# Designing an antibody Fv against GrlR

How can an antibody grip a site made largely of β-strands? On GrlR, a negative regulator of type III secretion, this site mixes glycines and hydrophobic side chains with charged residues and a polar loop. A binder must cover the nonpolar surface while finding partners for the polar groups it takes away from water.

Target sequence: MTIRNGLYHIRIEMLDAVQGGNQGVMVLRDGTMRGGDSFFFAYGSYTSADGKWKGELTNEEHSPSFDERPVWGRKVVTIGFSGTYTDDTAYGEGIALAGKQSIRFKGNLRLLVPD

Starting Fv: VH: EVQLVESGGGLVQPGGSLRLSCAASGFTFIISWDNWVRQAPGKGLEWVGEIKDLLDSYTTHYAESVKGRFTISRDDSKNSLYLQMNSLKTEDTAVYYCARFGIVYPLDKDKFINYNPWGQGTTVTVSS VL: DIVMTQTPLSLSVTPGQPASISCKSSQSLSEINGKSGLNWVLQKPGQSPQRLIYEASNRDSGVPDRFSGSGSGTDFTLKISRVEAEDVGVYYCMQREEVTTFGQGTKLEIK

Folding the sequences together gives this model.
């Protein structure tokens, strides 16, 4: 059983007392991911089997934020993640590679609209 | 486990050329900026240069001591890193290490980790 | 280029005793979320280098918790709370702003 195709809500929380976080939407379809929020868009791929999933994303700025810094500290970041999923949720932990530094995070996905 | 293996070292005369290779294995995903670092006999570590990934258009940077003579390239389909060394000088004599700096999904773990593997080194000797 | 200066350059320690190595950069190092891009690398005798600490204070996987890194700006420190025989080698600090530079190295020996 693989993760269900559909439109998901996604919530990202930074780990290790790093300030920040974000919410947005993500379309999961047959091993591809597409989504975004007010300032960033994301694209990437994943594999899933037996309640476990893993993948990678590129997260890029599409609109400048009005405040101090982009959520990852860079306009473009590479993200690797892995975790678990159920019929209508998914969980992931991972690392965003912001140039030469990394940021640990966790993410929670909730299915909004199934395919 | 993640492994890097250098090859291509040897004895060469001043003015000559060598091409070093570095092959990586032991992972399902790797995202890294790749580096060459050298160590002359009895000396400390000296950075030679880096090549970034596809997202940064494979941009390269070099130490001043090798700029114009050395060229770094990578082939992600072969998980390989290369160093072309031209116009070699005696002061280029060293053990050359490849090192990758980034995140990896190793074959023996079920998560991404921040990882900086180094190879075992390959020796380049430049002498008359 | 950013110059990295280590002190001391040589250190001889009785087993079980602490050790401390200082690294100073000629310019302040960039920070993301309060962490500087300063690494510590160990080269044991006859071996290739291996990273111990990244982002000033994060231990690599498999590195014993007797190793700790700290510092920011221009001043960084690596501490070993209880030196063991396997800790011998040369310790380098390194920075990776635009170009990468290493400190001169600190040779740790057992007394």
């Amino acid at each position: 059983m693989t993760i269900r195709n559909g439109l998901y809500h996604i919530r990202i929380e930074m780990l290790d007392a790093v300030q920040g976080g974000n919410q947005g939407v993500m379309v999961l379809r047959d091993g591809t991911m597409r989504g975004g929020d007010s300032f960033f868009f994301a694209y990437g791929s994943y594999t899933s089997a037996d309640g476990k999933w893993k993948g990678e994303l590129t997260n890029e700025e599409h609109s400048p934020s009005f405040d101090e810094r982009p959520v990852w500290g860079r306009k473009v970041v590479t993200i690797g993640f892995s975790g678990t999923y159920t019929d209508d949720t998914a969980y992931g932990e991972g690392i965003a590679l912001a140039g030469k530094q990394s940021i640990r995070f966790k993410g929670n996905l909730r299915l909004l609209v199934p395919d | 486990e993640v492994q890097l293996v250098e090859s291509g070292g040897g004895l060469v005369q001043p003015g000559g050329s060598l091409r070093l290779s570095c092959a990586a294995s032991g992972f399902t995903f790797i995202i890294s900026w790749d580096n060459w670092v050298r160590q002359a006999p009895g000396k400390g570590l000296e950075w030679v240069g880096e090549i970034k990934d596809l997202l940064d258009s494979y941009t390269t940077h070099y130490a001043e001591s090798v700029k114009g003579r050395f060229t770094i390239s990578r082939d992600d389909s072969k998980n390989s890193l290369y160093l072309q060394m031209n116009s070699l000088k005696t002061e280029d004599t060293a053990v050359y290490y490849c090192a990758r700096f980034g995140i990896v999904y190793p074959l023996d773990k079920d998560k991404f980790i921040n990882y900086n593997p180094w190879g075992q080194g390959t020796t380049v000797t430049v002498s008359s | 280029d950013i110059v990295m200066t280590q002190t001391p350059l040589s250190l001889s320690v009785t087993p079980g005793q602490p050790a401390s190595i200082s690294c100073k950069s000629s310019q302040s190092l960039s920070e993301i979320n309060g962490k500087s891009g300063l690494n510590w690398v160990l080269q044991k005798p006859g071996q290739s280098p291996q990273r111990l600490i990244y982002e000033a204070s994060n231990r690599d996987s498999g590195v014993p918790d007797r190793f700790s890194g700290s510092g920011s700006g221009t001043d960084f420190t690596l501490k070993i709370s209880r030196v063991e025989a396997e800790d011998v080698g040369v310790y380098y600090c390194m920075q990776r702003e635009e170009v990468t530079t290493f400190g001169q190295g600190t040779k740790l020996e057992i007394k």

All structures and binding outcomes here were computed, not measured. Numbering runs sequentially along each chain and follows no antibody scheme. Binder residues are marked VH or VL, and "the template" means the best design so far.

## 1. VH I30L, I31V and W33Y

Predicted binding for this variant showed a large gain over the starting template. All three mutations lay in CDR-H1. VH I30 had made no lasting contact, whereas leucine reached target E56 and T78. VH V31 kept the contact with target L97 but gave up T78.

Like the tryptophan before it, VH Y33 lay against target G99 and K100, but it also touched L97 and hydrogen-bonded to R74 and the G99 backbone. A ring tipped with a hydroxyl plausibly suited this partly polar patch, although no mutation was tested alone. All three were carried forward.

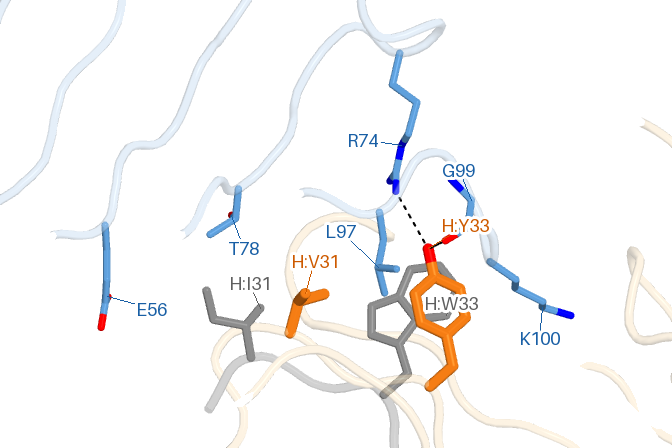
VH W33Y and I31V near target R74, T78, L97, G99 and K100, with old side chains gray, new ones orange and target residues blue. Only one of the repeated predictions is pictured each time, with dashes for its possible hydrogen bonds; the text counts only contacts that most of the models share.

## 2. VH L107E and F112W, VL R96M

In this variant, the modelled association with GrlR was stronger than in the template. In CDR-H3, VH E107 formed a salt bridge with target K54, where leucine had found no steady partner. VH F112 had rested on target G55, G80 and F81. Tryptophan covered E56, G80, F81 and I95 and hydrogen-bonded to the G55 and F81 backbone. Glycines leave a strand exposed, which can suit a broad, flat ring.

In CDR-L3, VL M96 kept arginine's contacts with target K100, probably with less charge repulsion. VL K35 gained a backbone hydrogen bond to target Q101, while VL E97 lost one to K100. The three mutations shared the credit and entered the template.

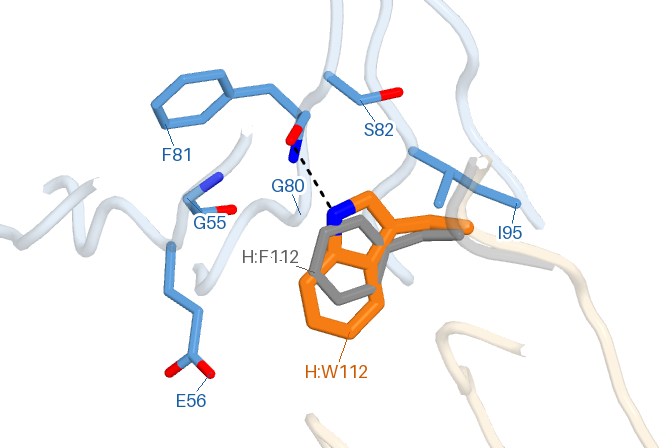
VH F112W beside target G55, E56, G80, F81 and I95.

## 3. VH L55E and V104I, VL M96T

Against the template, these mutations were predicted to leave binding about unchanged. In CDR-H2, VH E55 retained leucine's contact with target V76 and added hydrogen bonds to T78. VH position 104 made no steady contact before or after. VL T96 only grazed target K100, losing methionine's packing and the backbone hydrogen bond, though VL E97 and E98 now bonded to that lysine. Gains and losses may have cancelled, and the template was kept.

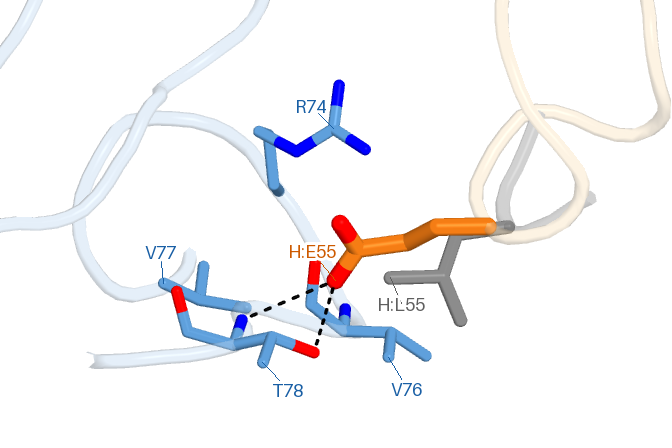
VH L55E with target R74, V76 and T78.

## 4. VL G37S, E55R and E98Y

With these mutations, the predicted complex seemed more loosely bound. VL E55, in CDR-L2, had hydrogen-bonded to the side chain and backbone of target S102. Arginine still touched S102 but bonded to Q101 instead. VL G37S lost a backbone hydrogen bond from CDR-L1 to target Q101, while VL Y98, in CDR-L3, gained one to K100. The disturbed bonding around Q101 and S102 probably outweighed that addition, and none of the mutations was retained.

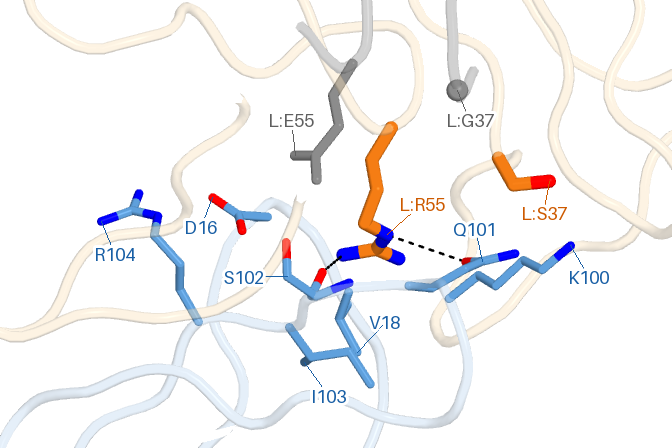
VL E55R and G37S near target K100, Q101, S102 and R104.

## 5. VH F101S and W112Y, VL I32L

Computed binding here showed a large loss relative to the template. The variant could not be placed reliably on GrlR, so its contacts were unknown. In the template, VH F101 of CDR-H3 covered target L97 and K100, VH W112 covered the glycine patch, and VL I32 leaned on target Q101. Shrinking both aromatic residues may have removed too much packing. Phenylalanine had earlier been tolerated at VH 112, so a smaller ring there was not a sufficient explanation.

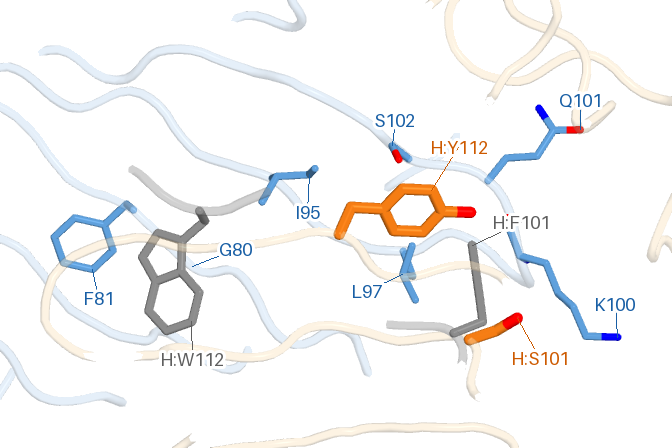
VH W112Y and F101S laid onto the template's pose, near target G80, F81, I95, L97 and K100.

## 6. VH I113Q, VL S30D and E55V

This variant's predicted hold on the target was far weaker than the template's. VL V55, with no polar side chain, lost glutamate's contacts with target Q101 and S102. VL I32, K35 and G37 also let go of Q101, and a new salt bridge from VL K35 to target D16 evidently did not compensate. VH 113 and VL 30 had little contact before or after, which made VL E55V the likeliest cause.

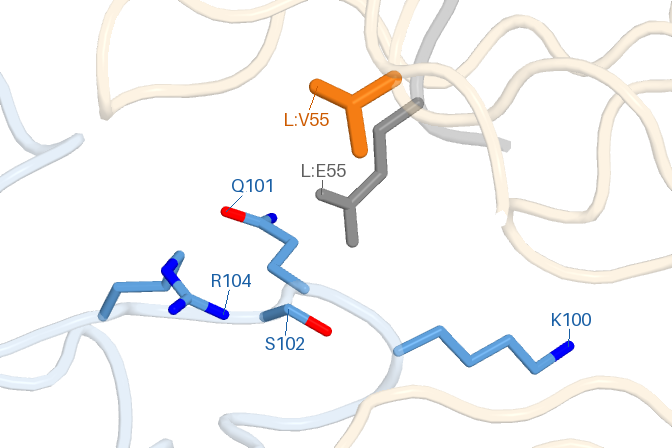
VL E55V beside target Q101, S102 and R104.

## 7. VH L30N, I103W and D110P

These mutations were predicted to make the Fv a much poorer binder than the template. VH N30 lost leucine's contacts with target E56, T78 and I79, and VH P110 lost aspartate's salt bridge to target K52. Also in CDR-H3, VH W103 kept target I95 but exchanged L97 for S102. The binder shifted, and VH W112 lost its hydrogen bond to target G55. The added bulk or proline's rigidity may have unseated the loop.

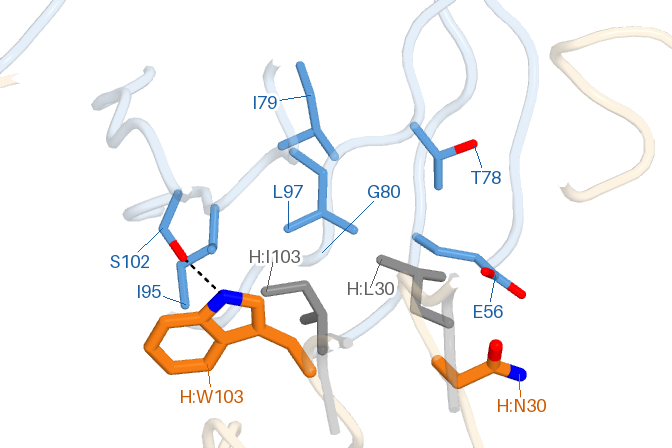
VH I103W and L30N with target E56, T78, I95, L97 and S102.

## 8. VH N114I, VL I32A and Y54Q

With these changes, the modelled complex seemed about as tightly bound as the template. VH N114I, in CDR-H3, traded a hydrogen bond to target S102 for nonpolar contact with I95 and L97. VL I32A made the opposite trade, replacing packing against target Q101 with a backbone hydrogen bond. The framework mutation VL Y54Q removed only a glancing contact with target S102. These exchanges apparently balanced, and the template stayed.

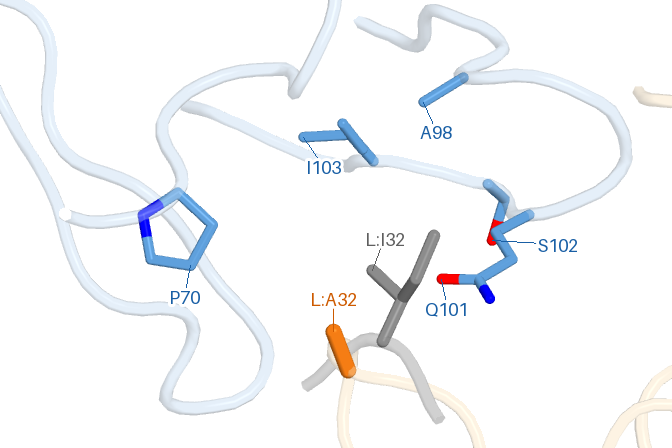
VL I32A near target Q101, S102 and I103.

## 9. VH F101W and W112G, VL E55H

For this variant, the result was a large loss in predicted binding, and no trustworthy binding geometry emerged. Glycine at VH 112 removed the ring that had covered target G80 and F81. VL H55 replaced the carboxylate that had bonded to target S102, and VH W101 added bulk where phenylalanine had met target L97 and K100. Any of these could have contributed.

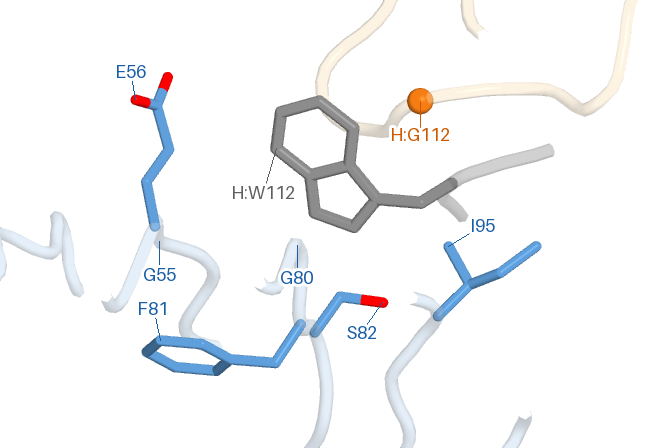
VH W112G laid onto the template's pose, with target G55, G80, F81 and I95.

## 10. VH L30K and Y105G, VL E31N

In this variant, the computed association was far weaker than in the template. VH K30 formed a salt bridge with target E56 and still touched T78, but no longer I79. In CDR-H3, VH G105 lost tyrosine's contact with target K54, while VL position 31 remained marginal. Hydrogen bonds from VH W112 to target G55 and from VL G37 to target Q101 also disappeared. Glycine may have loosened the loop, and the new salt bridge was not enough to offset the losses.

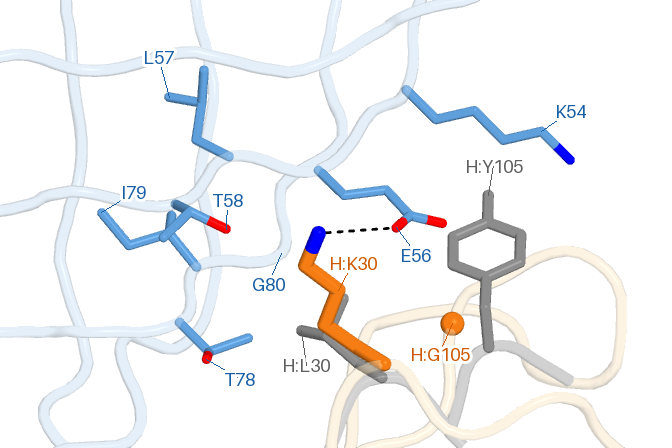
VH L30K and Y105G near target K54, E56, T78 and I79.

## 11. VH E50W and W112A, VL K35Q

Against the template, this combination was expected to bind much more poorly. VH E50W, in CDR-H2, replaced a salt bridge to target K100 with simple packing. Of tryptophan's partners, VH A112 retained only target G80. VH Y105 picked up contacts with target G80 and F81, but VH D110 lost its bridge to target K52. VL Q35 preserved the backbone hydrogen bond to target Q101, so the VH mutations were the more probable causes.

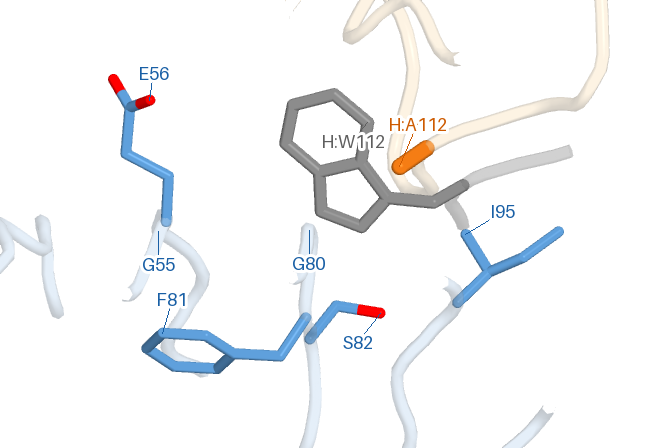
VH W112A beside target G55, E56, G80, F81 and I95.

## 12. VH Y105I and E107L, VL N33Y

With these mutations, the predicted complex seemed looser than the template. VH I105 still touched target K54, but VH L107 could not maintain the salt bridge to it. In CDR-L1, VL Y33 turned faint contacts into packing against target V18, P70 and I103, plus a hydrogen bond to the P70 backbone. VL G37 meanwhile lost its bond to target Q101. The new contacts may have been worth less than the interactions surrendered.

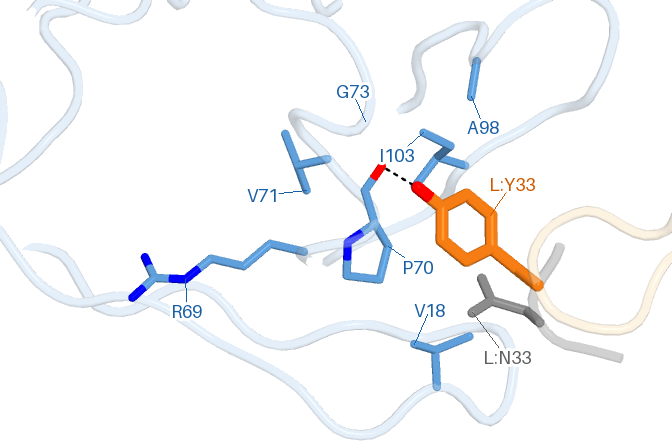
VL N33Y among target V18, P70 and I103.

## 13. VH Y105M and W112M, VL N58W

Modelled binding for this variant fell far below the template's. VH M105 kept target K54 and reached S82, and in CDR-L2, VL W58 met target R104 where asparagine had been idle. VH M112 touched target G80 and I95 but lost the E56 and F81 packing and the hydrogen bonds to the target backbone. A flexible hydrophobic chain was probably a poor substitute for the flat indole.

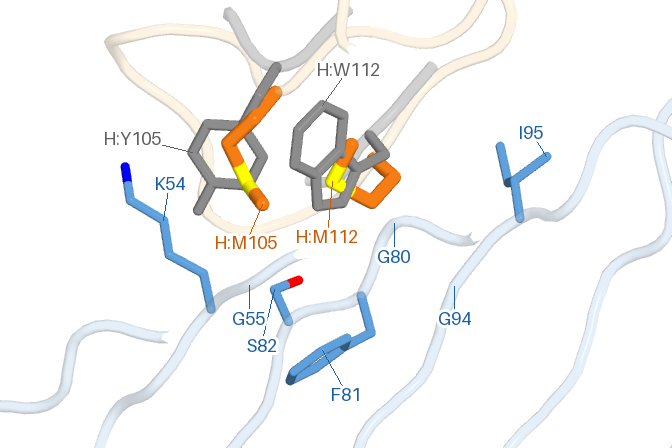
VH W112M and Y105M with target K54, G80, F81, S82 and I95.

## 14. VH W112N, VL Y54E and M96Y

Here the predicted hold on GrlR was far weaker than in the template, and no dependable placement was available to explain it. VH N112 offered hydrogen-bonding groups without tryptophan's broad surface. VL Y96 put a ring where methionine had fitted against target K100, and VL E54 added a charge near target S102. Their effects could not be separated.

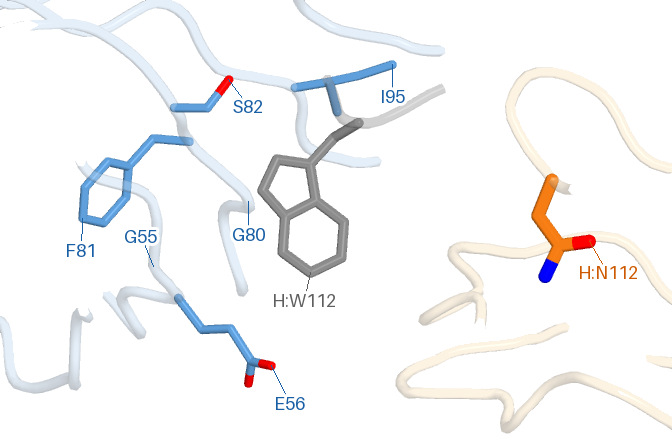
VH W112N laid onto the template's pose, near target G55, G80, F81 and I95.

## What GrlR wants from a binder

The best design was variant 2, predicted to bind far better than the start. It carried VH I30L, I31V, W33Y, L107E and F112W, together with VL R96M.

Final Fv: VH: EVQLVESGGGLVQPGGSLRLSCAASGFTFLVSYDNWVRQAPGKGLEWVGEIKDLLDSYTTHYAESVKGRFTISRDDSKNSLYLQMNSLKTEDTAVYYCARFGIVYPEDKDKWINYNPWGQGTTVTVSS VL: DIVMTQTPLSLSVTPGQPASISCKSSQSLSEINGKSGLNWVLQKPGQSPQRLIYEASNRDSGVPDRFSGSGSGTDFTLKISRVEAEDVGVYYCMQMEEVTTFGQGTKLEIK

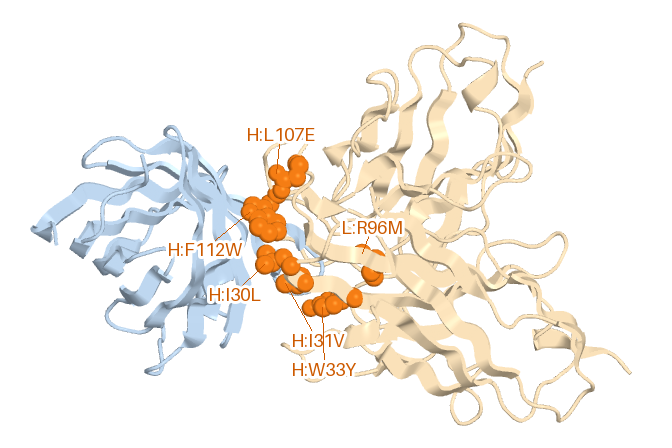
The whole final complex, with GrlR pale blue, the binder pale orange and side chains that differ from the start as orange spheres.

The predictions favored tryptophan at VH 112, spread over target G80 and F81 and hydrogen-bonded to the strand backbone. Every variant that replaced it fared far worse, although each carried other mutations. Around it they favored hydrophobic residues at VH 30, 31, 101 and 103, covering target T78, I95 and L97, and tyrosine at VH 33 beside target G99.

The favored design met the target's positive charges with acids: VH E50 for K100, VH D56 for R74, VH E107 for K54 and VH D110 for K52. It held the target's K100–S102 stretch with neutral VL M96, the carboxylate of VL E55 and backbone hydrogen bonds from CDR-L1.

The predictions disfavored combinations that shrank the CDR-H3 aromatics, removed salt-bridging acids or replaced VL E55. New contacts elsewhere did not make up for those losses.